# Side-chain swaps in a nanobody against a Glomerellales ABM domain protein

The starting design was a 121-residue nanobody that sat with all three CDR loops against the strands and helices of its target, an ABM domain-containing protein from Glomerellales. Nothing was assayed: every structure and every effect on binding described here came from a model.

Target sequence: MGTDQIDLVAIITPKKGQTERFLSLFAACAAHAEKSEPGTLRYRIHRGKRDETSGAEELVVCETYENAAALQTHLAGAHVKAMVGEIEAGTLTENVKVIHVTPGAGYERARF

Starting nanobody: QVQLVETGGGSVQAGDSLTLSCAASERLSWSYILGWYRQVPGKEREPVAALNGQGKVLNYADSVEGRFTISRDNAKNTMYLRMSSLKPEDTAVYYCAAKNMYDPSDEYAYWGQGTQVTVSS

This is the structural model for those sequences.
């Protein structure tokens, strides 16, 4: 693994009815990062299954940056700032949790 | 450079209430986790309570749960710790602290100077 690499997982609890809007805002961030942020090495979102008891739906974002500067470049981007603006307005999410991760165990199988 | 300043400390009797305030020198964005810590002389600082940038409470220490309430007022750029049913063992210097959840160190980077709370029997 890279010595300066930053890996994190974000767990997003959208406000009721806001899942598709969050995914749309995230997709804009991802499209920009793919084209213009070579230091953003992974930027993927997964939908968690809806909790049948509470109705809660969580989204899991996996992010990898080659170093702290790459992370700061990503956070400064206009699309990220737009999404953050809605988070700060209190209209998009109930909660955002960020977990810094390092490898624990397991494997990833190469394809082809 | 962010500066944090605690106010509201003082001497009270057991069973009293007291509210601490923590003012930040600049607006802290949604990505900042804010916390209260306390320290009895000769002991390490211990966590008391924390909340995230959206105002969600992350934890309370077991010894204060049900008695203390952490909150923030984004318009005033201020965090609060409302302490009720105070006990002599709550006597300590109380510090507010901030960390950015995107900081890879995952350490509180900013600390206030502390405010004394003394609870007499």
């Amino acid at each position: 693994m890279g010595t300066d690499q930053i890996d994190l997982v974000a767990i997003i609890t959208p406000k009721k009815g806001q899942t598709e809007r969050f995914l749309s805002l995230f997709a804009a961030c991802a499209a920009h990062a793919e084209k213009s942020e070579p230091g953003t090495l992974r930027y993927r979102i997964h939908r968690g299954k809806r909790d049948e008891t509470s109705g809660a739906e969580e989204l899991v974002v996996c992010e990898t940056y080659e170093n702290a500067a790459a992370l700061q470049t990503h956070l400064a981007g206009a699309h990220v700032k737009a999404m953050v603006g809605e988070i700060e307005a209190g209209t998009l999410t109930e909660n955002v949790k960020v977990i810094h991760v390092t490898p624990g165990a397991g494997y990833e199988r190469a394809r082809f | 450079q962010v500066q944090l300043v605690e106010t509201g400390g003082g001497s009270v009797q057991a069973g009293d209430s007291l509210t601490l305030s923590c003012a930040a020198s600049e607006r802290l964005s949604w990505s900042y986790i804010l916390g209260w810590y306390r320290q009895v002389p000769g002991k390490e600082r211990e966590p008391v309570a924390a909340l995230n940038g959206q105002g969600k409470v992350l934890n309370y220490a077991d010894s204060v749960e049900g008695r203390f309430t952490i909150s923030r007022d984004n318009a005033k750029n201020t965090m609060y710790l409302r302490m009720s049913s105070l006990k002599p063992e709550d006597t300590a210097v109380y510090y507010c602290a901030a960390k950015n959840m995107y900081d890879p160190s995952d350490e509180y980077a900013y600390w206030g100077q502390g405010t004394q709370v003394t609870v007499s029997s």

Numbering runs sequentially along each chain, without an antibody scheme. In the nanobody's CDR1, R27 formed a salt bridge with target E88, while W30 lay against target V84, I87, E88 and V96 and hydrogen-bonded to E88 through the backbone. In CDR2, N52 hydrogen-bonded to target N95, K56 leaned on that same residue, and Q54 touched target I87 and hydrogen-bonded to T93. In CDR3, M101 rested on target V98 with a backbone hydrogen bond to target H100, Y102 nestled among target L8, L71, L75 and V98, and P104 lay against H100.

Every swap was made in the nanobody. Each step was built on and compared with the reference, the best design up to that point.

## Step 1: Q54->N

It would seem that Q54->N left predicted affinity lower. Glutamine had reached target I87 and T93, whereas the asparagine variant could not be placed on the target with confidence. The amide was unchanged but one methylene closer to the backbone, so lost reach was a plausible cause. The starting design remained the reference.

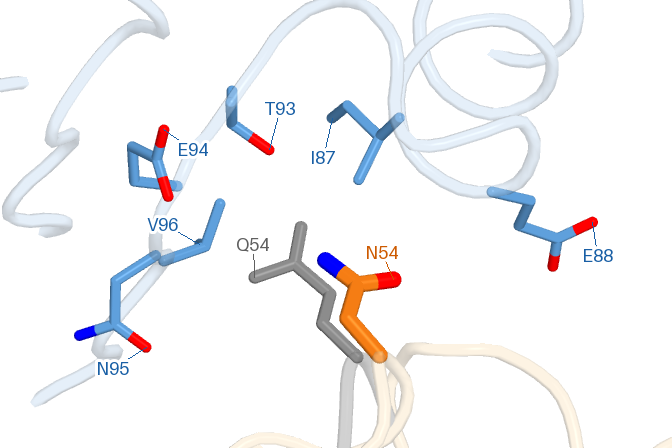
Q54->N near target I87, T93, N95 and V96, with the old side chain gray, the new one orange and target residues blue. Each close-up shows one of several predicted models, with close polar atoms joined by dashes; the text follows the consensus of the predictions, so the two can differ.

## Step 2: N52->R, K56->N, Y102->D and P104->Y

With these four swaps made, binding was predicted to be far poorer, and the set was dropped. No reliable pose emerged. The swaps altered both CDR2 partners of target N95, replaced the proline against target H100, and put a carboxylate where the tyrosine had met leucines and a valine. Burying that charge would be costly, but no single swap could be blamed.

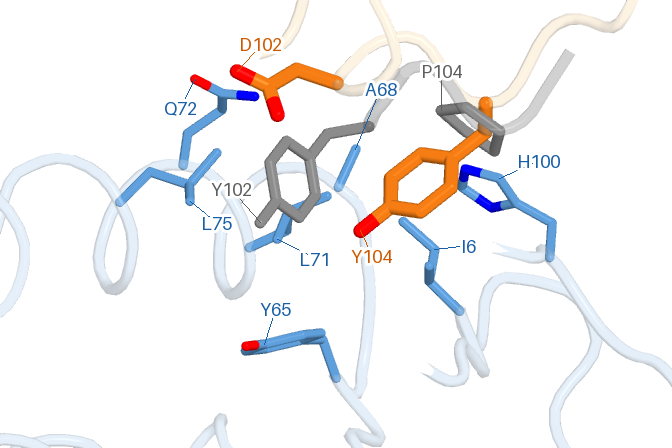
Y102->D and P104->Y, with the variant laid onto the earlier design's pose, near target A68, L71, Q72, L75 and H100.

## Step 3: W30->Y

Basically, W30->Y pushed predicted binding upward, and the variant became the reference. Tyrosine covered target V84, I87, E88 and V96 just as tryptophan had, and the backbone hydrogen bond to E88 survived. In CDR3, M101 picked up target V96 while Y102 lost target L71. The smaller ring may have seated more comfortably between helix and strand, though the contacts alone did not explain the gain.

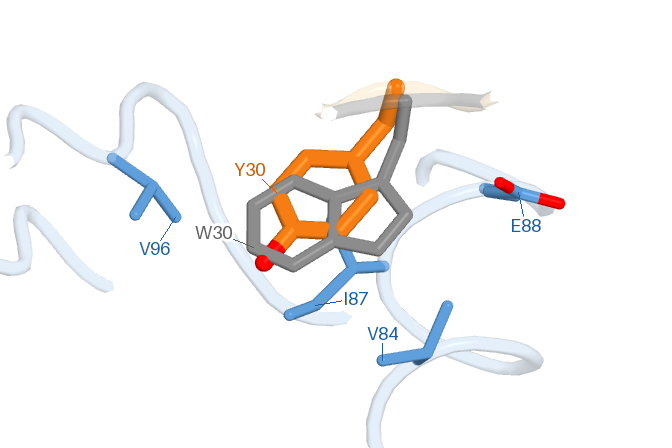
W30->Y beside target V84, I87, E88 and V96.

## Step 4: M101->R

M101->R appeared to leave predicted affinity far lower, and methionine stayed. It had been lying on target V96 and V98, and with arginine the model found no convincing arrangement. Those strand valines offer a greasy surface that suits a thioether and presumably could not compensate a charged guanidinium for its lost water.

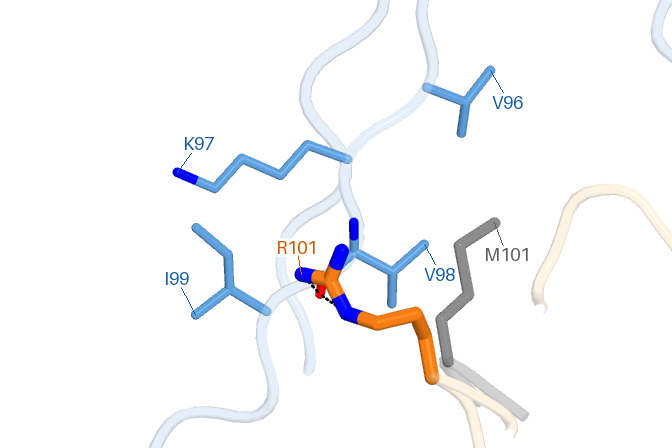
M101->R alongside target V96, K97, V98 and I99.

## Step 5: S29->G, Y30->T, K56->I and D103->E

When these swaps were made together, binding was expected to be much poorer, so none was kept. The complex had no trustworthy pose. In the reference, S29 only grazed target E88, D103 only grazed target H100, and K56 rested on target N95. Y30 had the broadest footprint, which made it the natural suspect, although this step could not separate the effects.

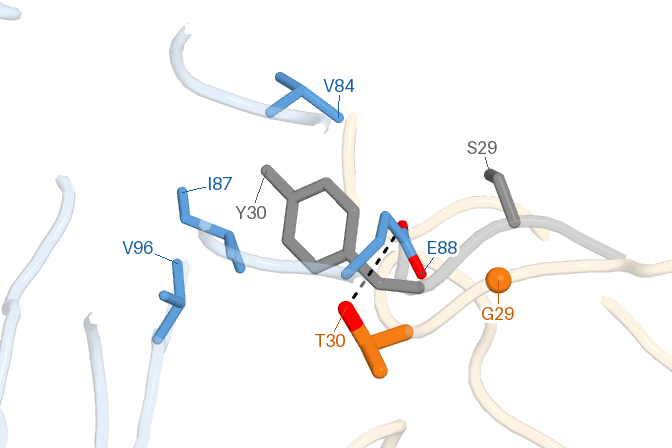
Y30->T and S29->G near target V84, I87, E88 and V96.

## Step 6: Y30->T

On its own, Y30->T pushed predicted binding sharply downward, again leaving the pose uncertain. This swap was therefore enough to produce a loss like the previous one, though that did not clear its companions. Threonine is short and branched, and probably could not span target V84, I87 and V96 as either aromatic ring had. Y30 was retained.

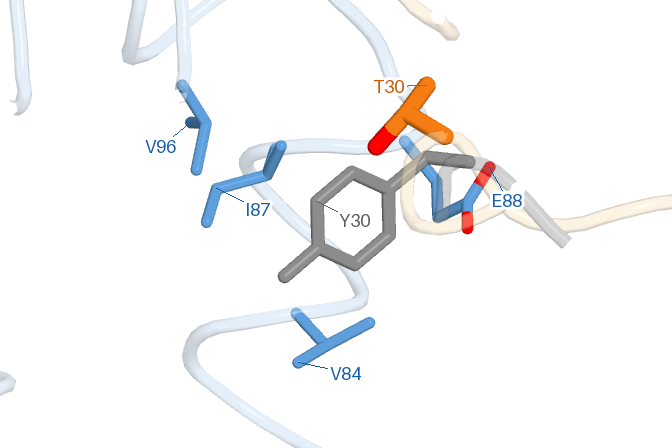
Y30->T against target V84, I87, E88 and V96.

## Step 7: D103->A

It would seem that D103->A lowered modelled affinity, and it was not adopted. Aspartate had scarcely met target H100, and alanine actually gained a backbone hydrogen bond to it. However, the nanobody's P104 came away from H100, and K56 from target N95. Trimming the side chain may have shifted the loop and the overall seating, costing more than the new bond returned.

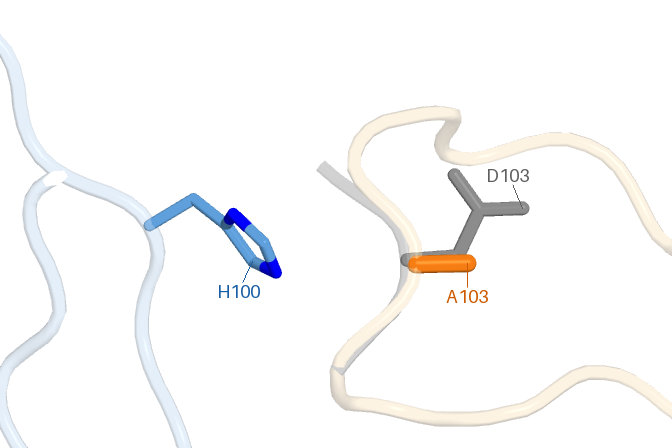
D103->A next to target H100.

## Step 8: Y102->E

With Y102->E, binding was likely to be far poorer according to the model, and the reference stood. Tyrosine had been tucked against target L8, L75 and V98, while the glutamate variant gave no dependable pose. Together with the aspartate in step 2, this suggested that the hydrophobic patch had little tolerance for an acid in place of a ring.

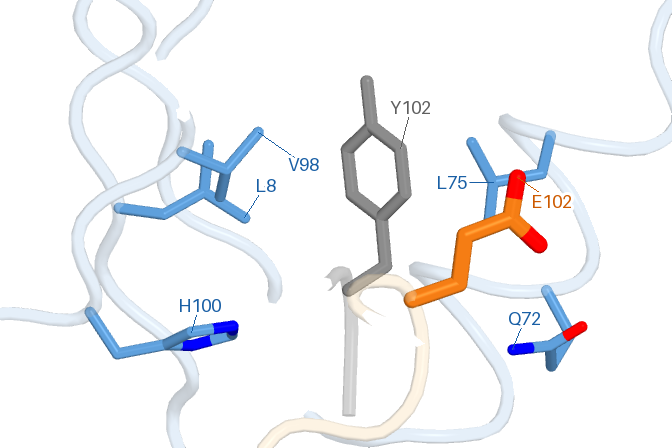
Y102->E, with the variant laid onto the earlier design's pose, near target L8, Q72, L75, V98 and H100.

## Step 9: M101->Q

In essence, M101->Q moved predicted binding downward, and it was set aside. Glutamine kept the contact with target V98 and the backbone bond to target H100, and added a hydrogen bond to the backbone of V98. It gave up target V96, however, and K56 lost target N95. As with arginine, a polar end seemed a worse match for this surface than methionine, even with a hydrogen-bond partner available.

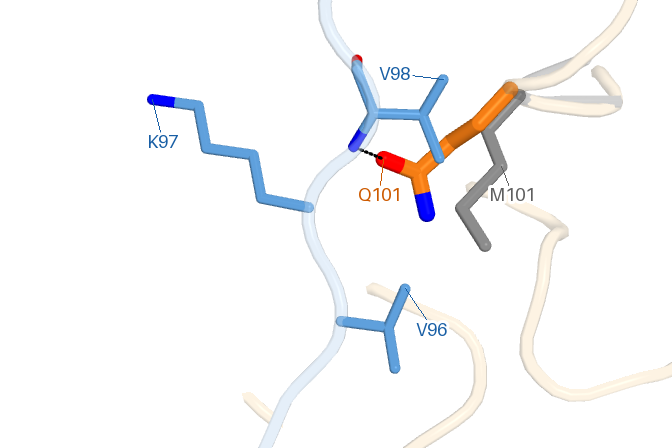
M101->Q beside target V96, K97 and V98.

## Step 10: Y102->F

Y102->F appeared to leave predicted affinity higher, and this became the reference. Phenylalanine touched target L8, L75 and V98 as tyrosine had, so the contacts offered no direct explanation. The hydroxyl had shown no hydrogen bond to the target, and removing it may have eased burial of the ring in this version of the loop.

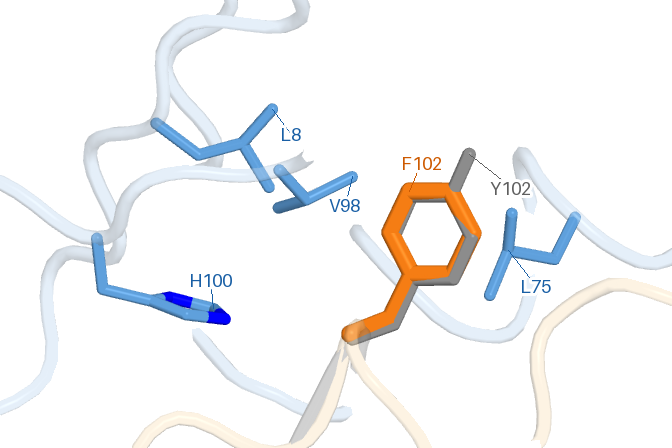
Y102->F among target L8, L75, V98 and H100.

## Step 11: Q54->R

Once Q54->R was made, binding was expected to be far poorer, and glutamine was kept. In the current reference, Q54 lay against target I87 and N95 and hydrogen-bonded to T93 and to the backbones of T93 and V96. Arginine bonded to the backbones of I87 and T93, but brought its positive charge close to target K15. K56 also lost target N95, and F102 lost target L75. Repulsion and excess length could both have disturbed the fit.

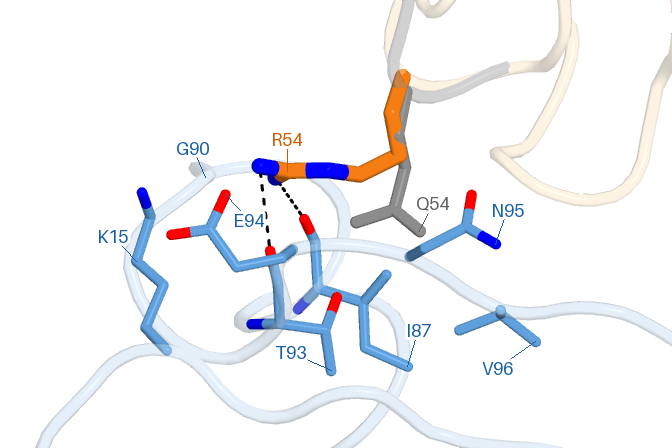
Q54->R near target K15, I87, T93, N95 and V96.

## Step 12: Q54->N

Basically, Q54->N pushed predicted binding downward in this background too, and was discarded. This time there was a pose to inspect. Asparagine sat on target E94 and N95 and kept the bond to the V96 backbone, but no longer reached I87 or T93, and F102 slipped off target L75. That fitted the earlier inference that the side chain was too short.

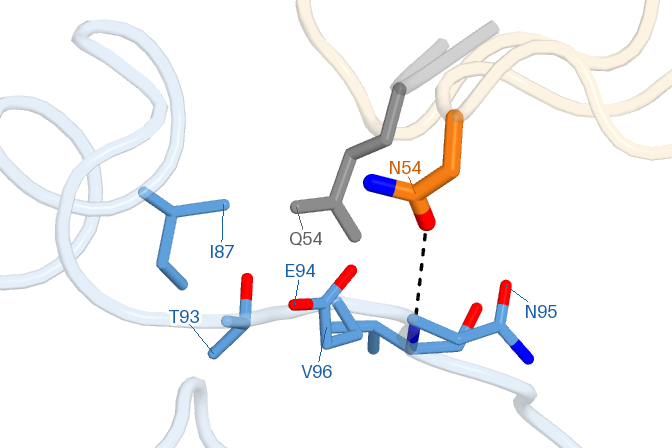
Q54->N beside target I87, T93, E94, N95 and V96.

## Step 13: Q54->H, F102->Y, D103->F and Y108->D

It would seem that these four swaps raised predicted affinity, and all passed into the new reference. H54 retained a hydrogen bond to target T93 and lay along E94, N95 and V96, giving up I87 and the backbone bonds. The restored Y102 reached target L71 as well as L8, L75 and V98. Where D103 had only brushed target H100, F103 settled onto A68, L71, Q72 and L75 of a target helix. Position 108 made no persistent contact as either residue. Elsewhere, S29 gained a hydrogen bond to target E88, and M101 lost target V96.

The additional helix surface buried by F103 was an attractive explanation, but no variant isolated it. Nor did the step show that tyrosine had become preferable to phenylalanine at 102.

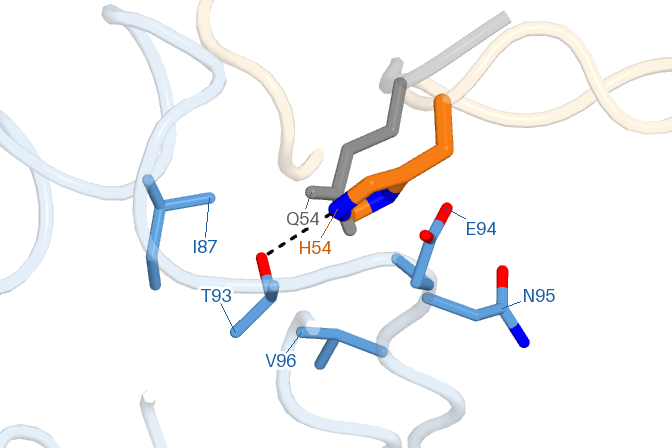
Q54->H against target I87, T93, E94, N95 and V96.

## Step 14: Y30->K, N52->D, M101->L and P104->D

With this set in place, binding was predicted to be much poorer, and the reference was unchanged. The model could not settle on a pose. Lysine replaced the ring over target V84, I87 and V96, and aspartates replaced the amide bonded to target N95 and the proline against target H100. Losing the ring echoed step 6, but blame could not be apportioned, and the milder leucine swap beside target V98 could not be judged separately.

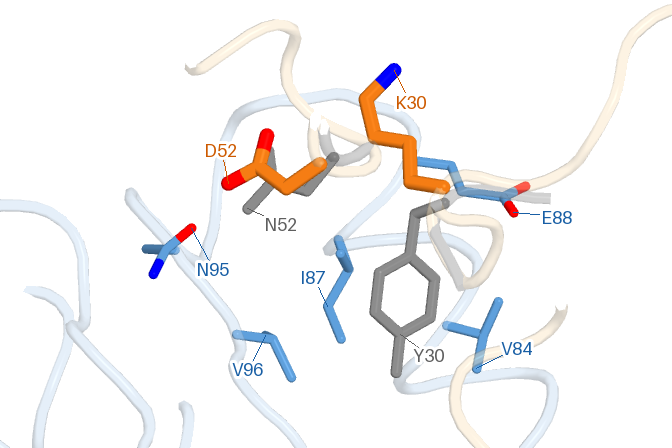
Y30->K and N52->D, with the variant laid onto the earlier design's pose, near target V84, I87, E88, N95 and V96.

## Step 15: S29->A, Y30->F, H54->Y and K56->R

Taken together, these swaps moved predicted binding essentially nowhere, so the reference was retained. A29 lost the serine's hydrogen bond to target E88, while F30 reproduced the tyrosine's contacts. Y54 kept the bond to target T93 and lay along T93 through V96, and R56 rested on target N95 as lysine had. Preserving the rings and the charge apparently preserved the fit, although small gains and losses may have cancelled.

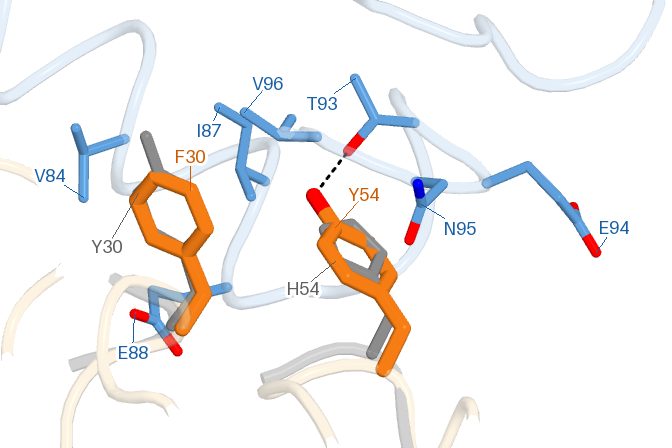
H54->Y and Y30->F near target V84, I87, E88, T93, E94, N95 and V96.

## Step 16: P104->S

P104->S appeared to leave predicted affinity far lower, and proline stayed. Serine made only glancing contact with target H100, where the proline ring had rested. Although M101 regained target V96, Y102 lost target L71 and L75. Proline restricts the backbone, so it probably also held CDR3 in a shape that presented Y102 to the helix.

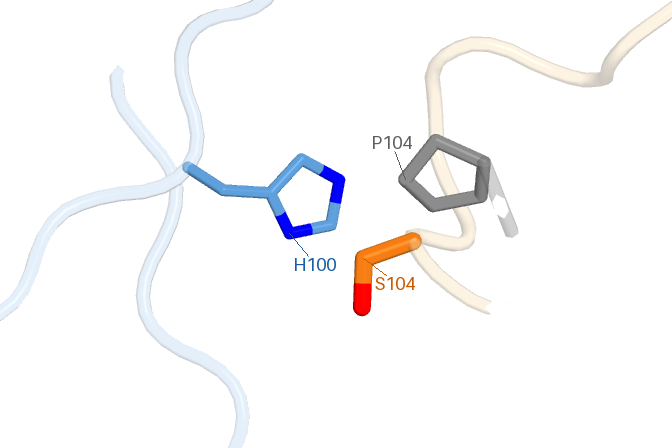
P104->S next to target H100.

## The final design and what the target favors

The best design overall came from step 13. It had a confidently modelled interface and was predicted to bind far better than the start. Its net changes were W30->Y, Q54->H, D103->F and Y108->D, with position 102 back at tyrosine.

Final nanobody: QVQLVETGGGSVQAGDSLTLSCAASERLSYSYILGWYRQVPGKEREPVAALNGHGKVLNYADSVEGRFTISRDNAKNTMYLRMSSLKPEDTAVYYCAAKNMYFPSDEDAYWGQGTQVTVSS

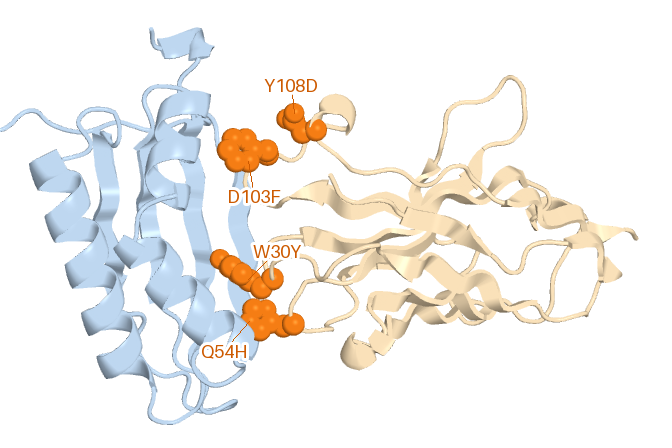
The whole final complex, with the target pale blue, the nanobody pale orange and the side chains that differ from the start as orange spheres.

The predictions favored aromatic rings on the target's hydrophobic patches. Nanobody position 30 needed one over target V84, I87 and V96, with tyrosine ahead of tryptophan and phenylalanine tolerated in combination. Position 102 took phenylalanine or tyrosine against target L8, L75 and V98. Phenylalanine at 103 extended that coverage along the helix, though its own contribution was never separated. On either side of this pair, methionine was favored at 101 over target V98, and proline at 104 against target H100.

The polar part of the interface favored an uncharged side chain at 54 able to hydrogen-bond to target T93, such as glutamine or, in combination with other swaps, histidine or tyrosine. The best design also kept R27 and S29 on target E88, and N52 and K56 on target N95, none of which was tested alone. The predictions argued against a small side chain at 30, polar or charged ones at 101, acids at 102, alanine at 103 and loss of the proline at 104. At 54, they disfavored both the short asparagine and an arginine that carried positive charge toward target K15.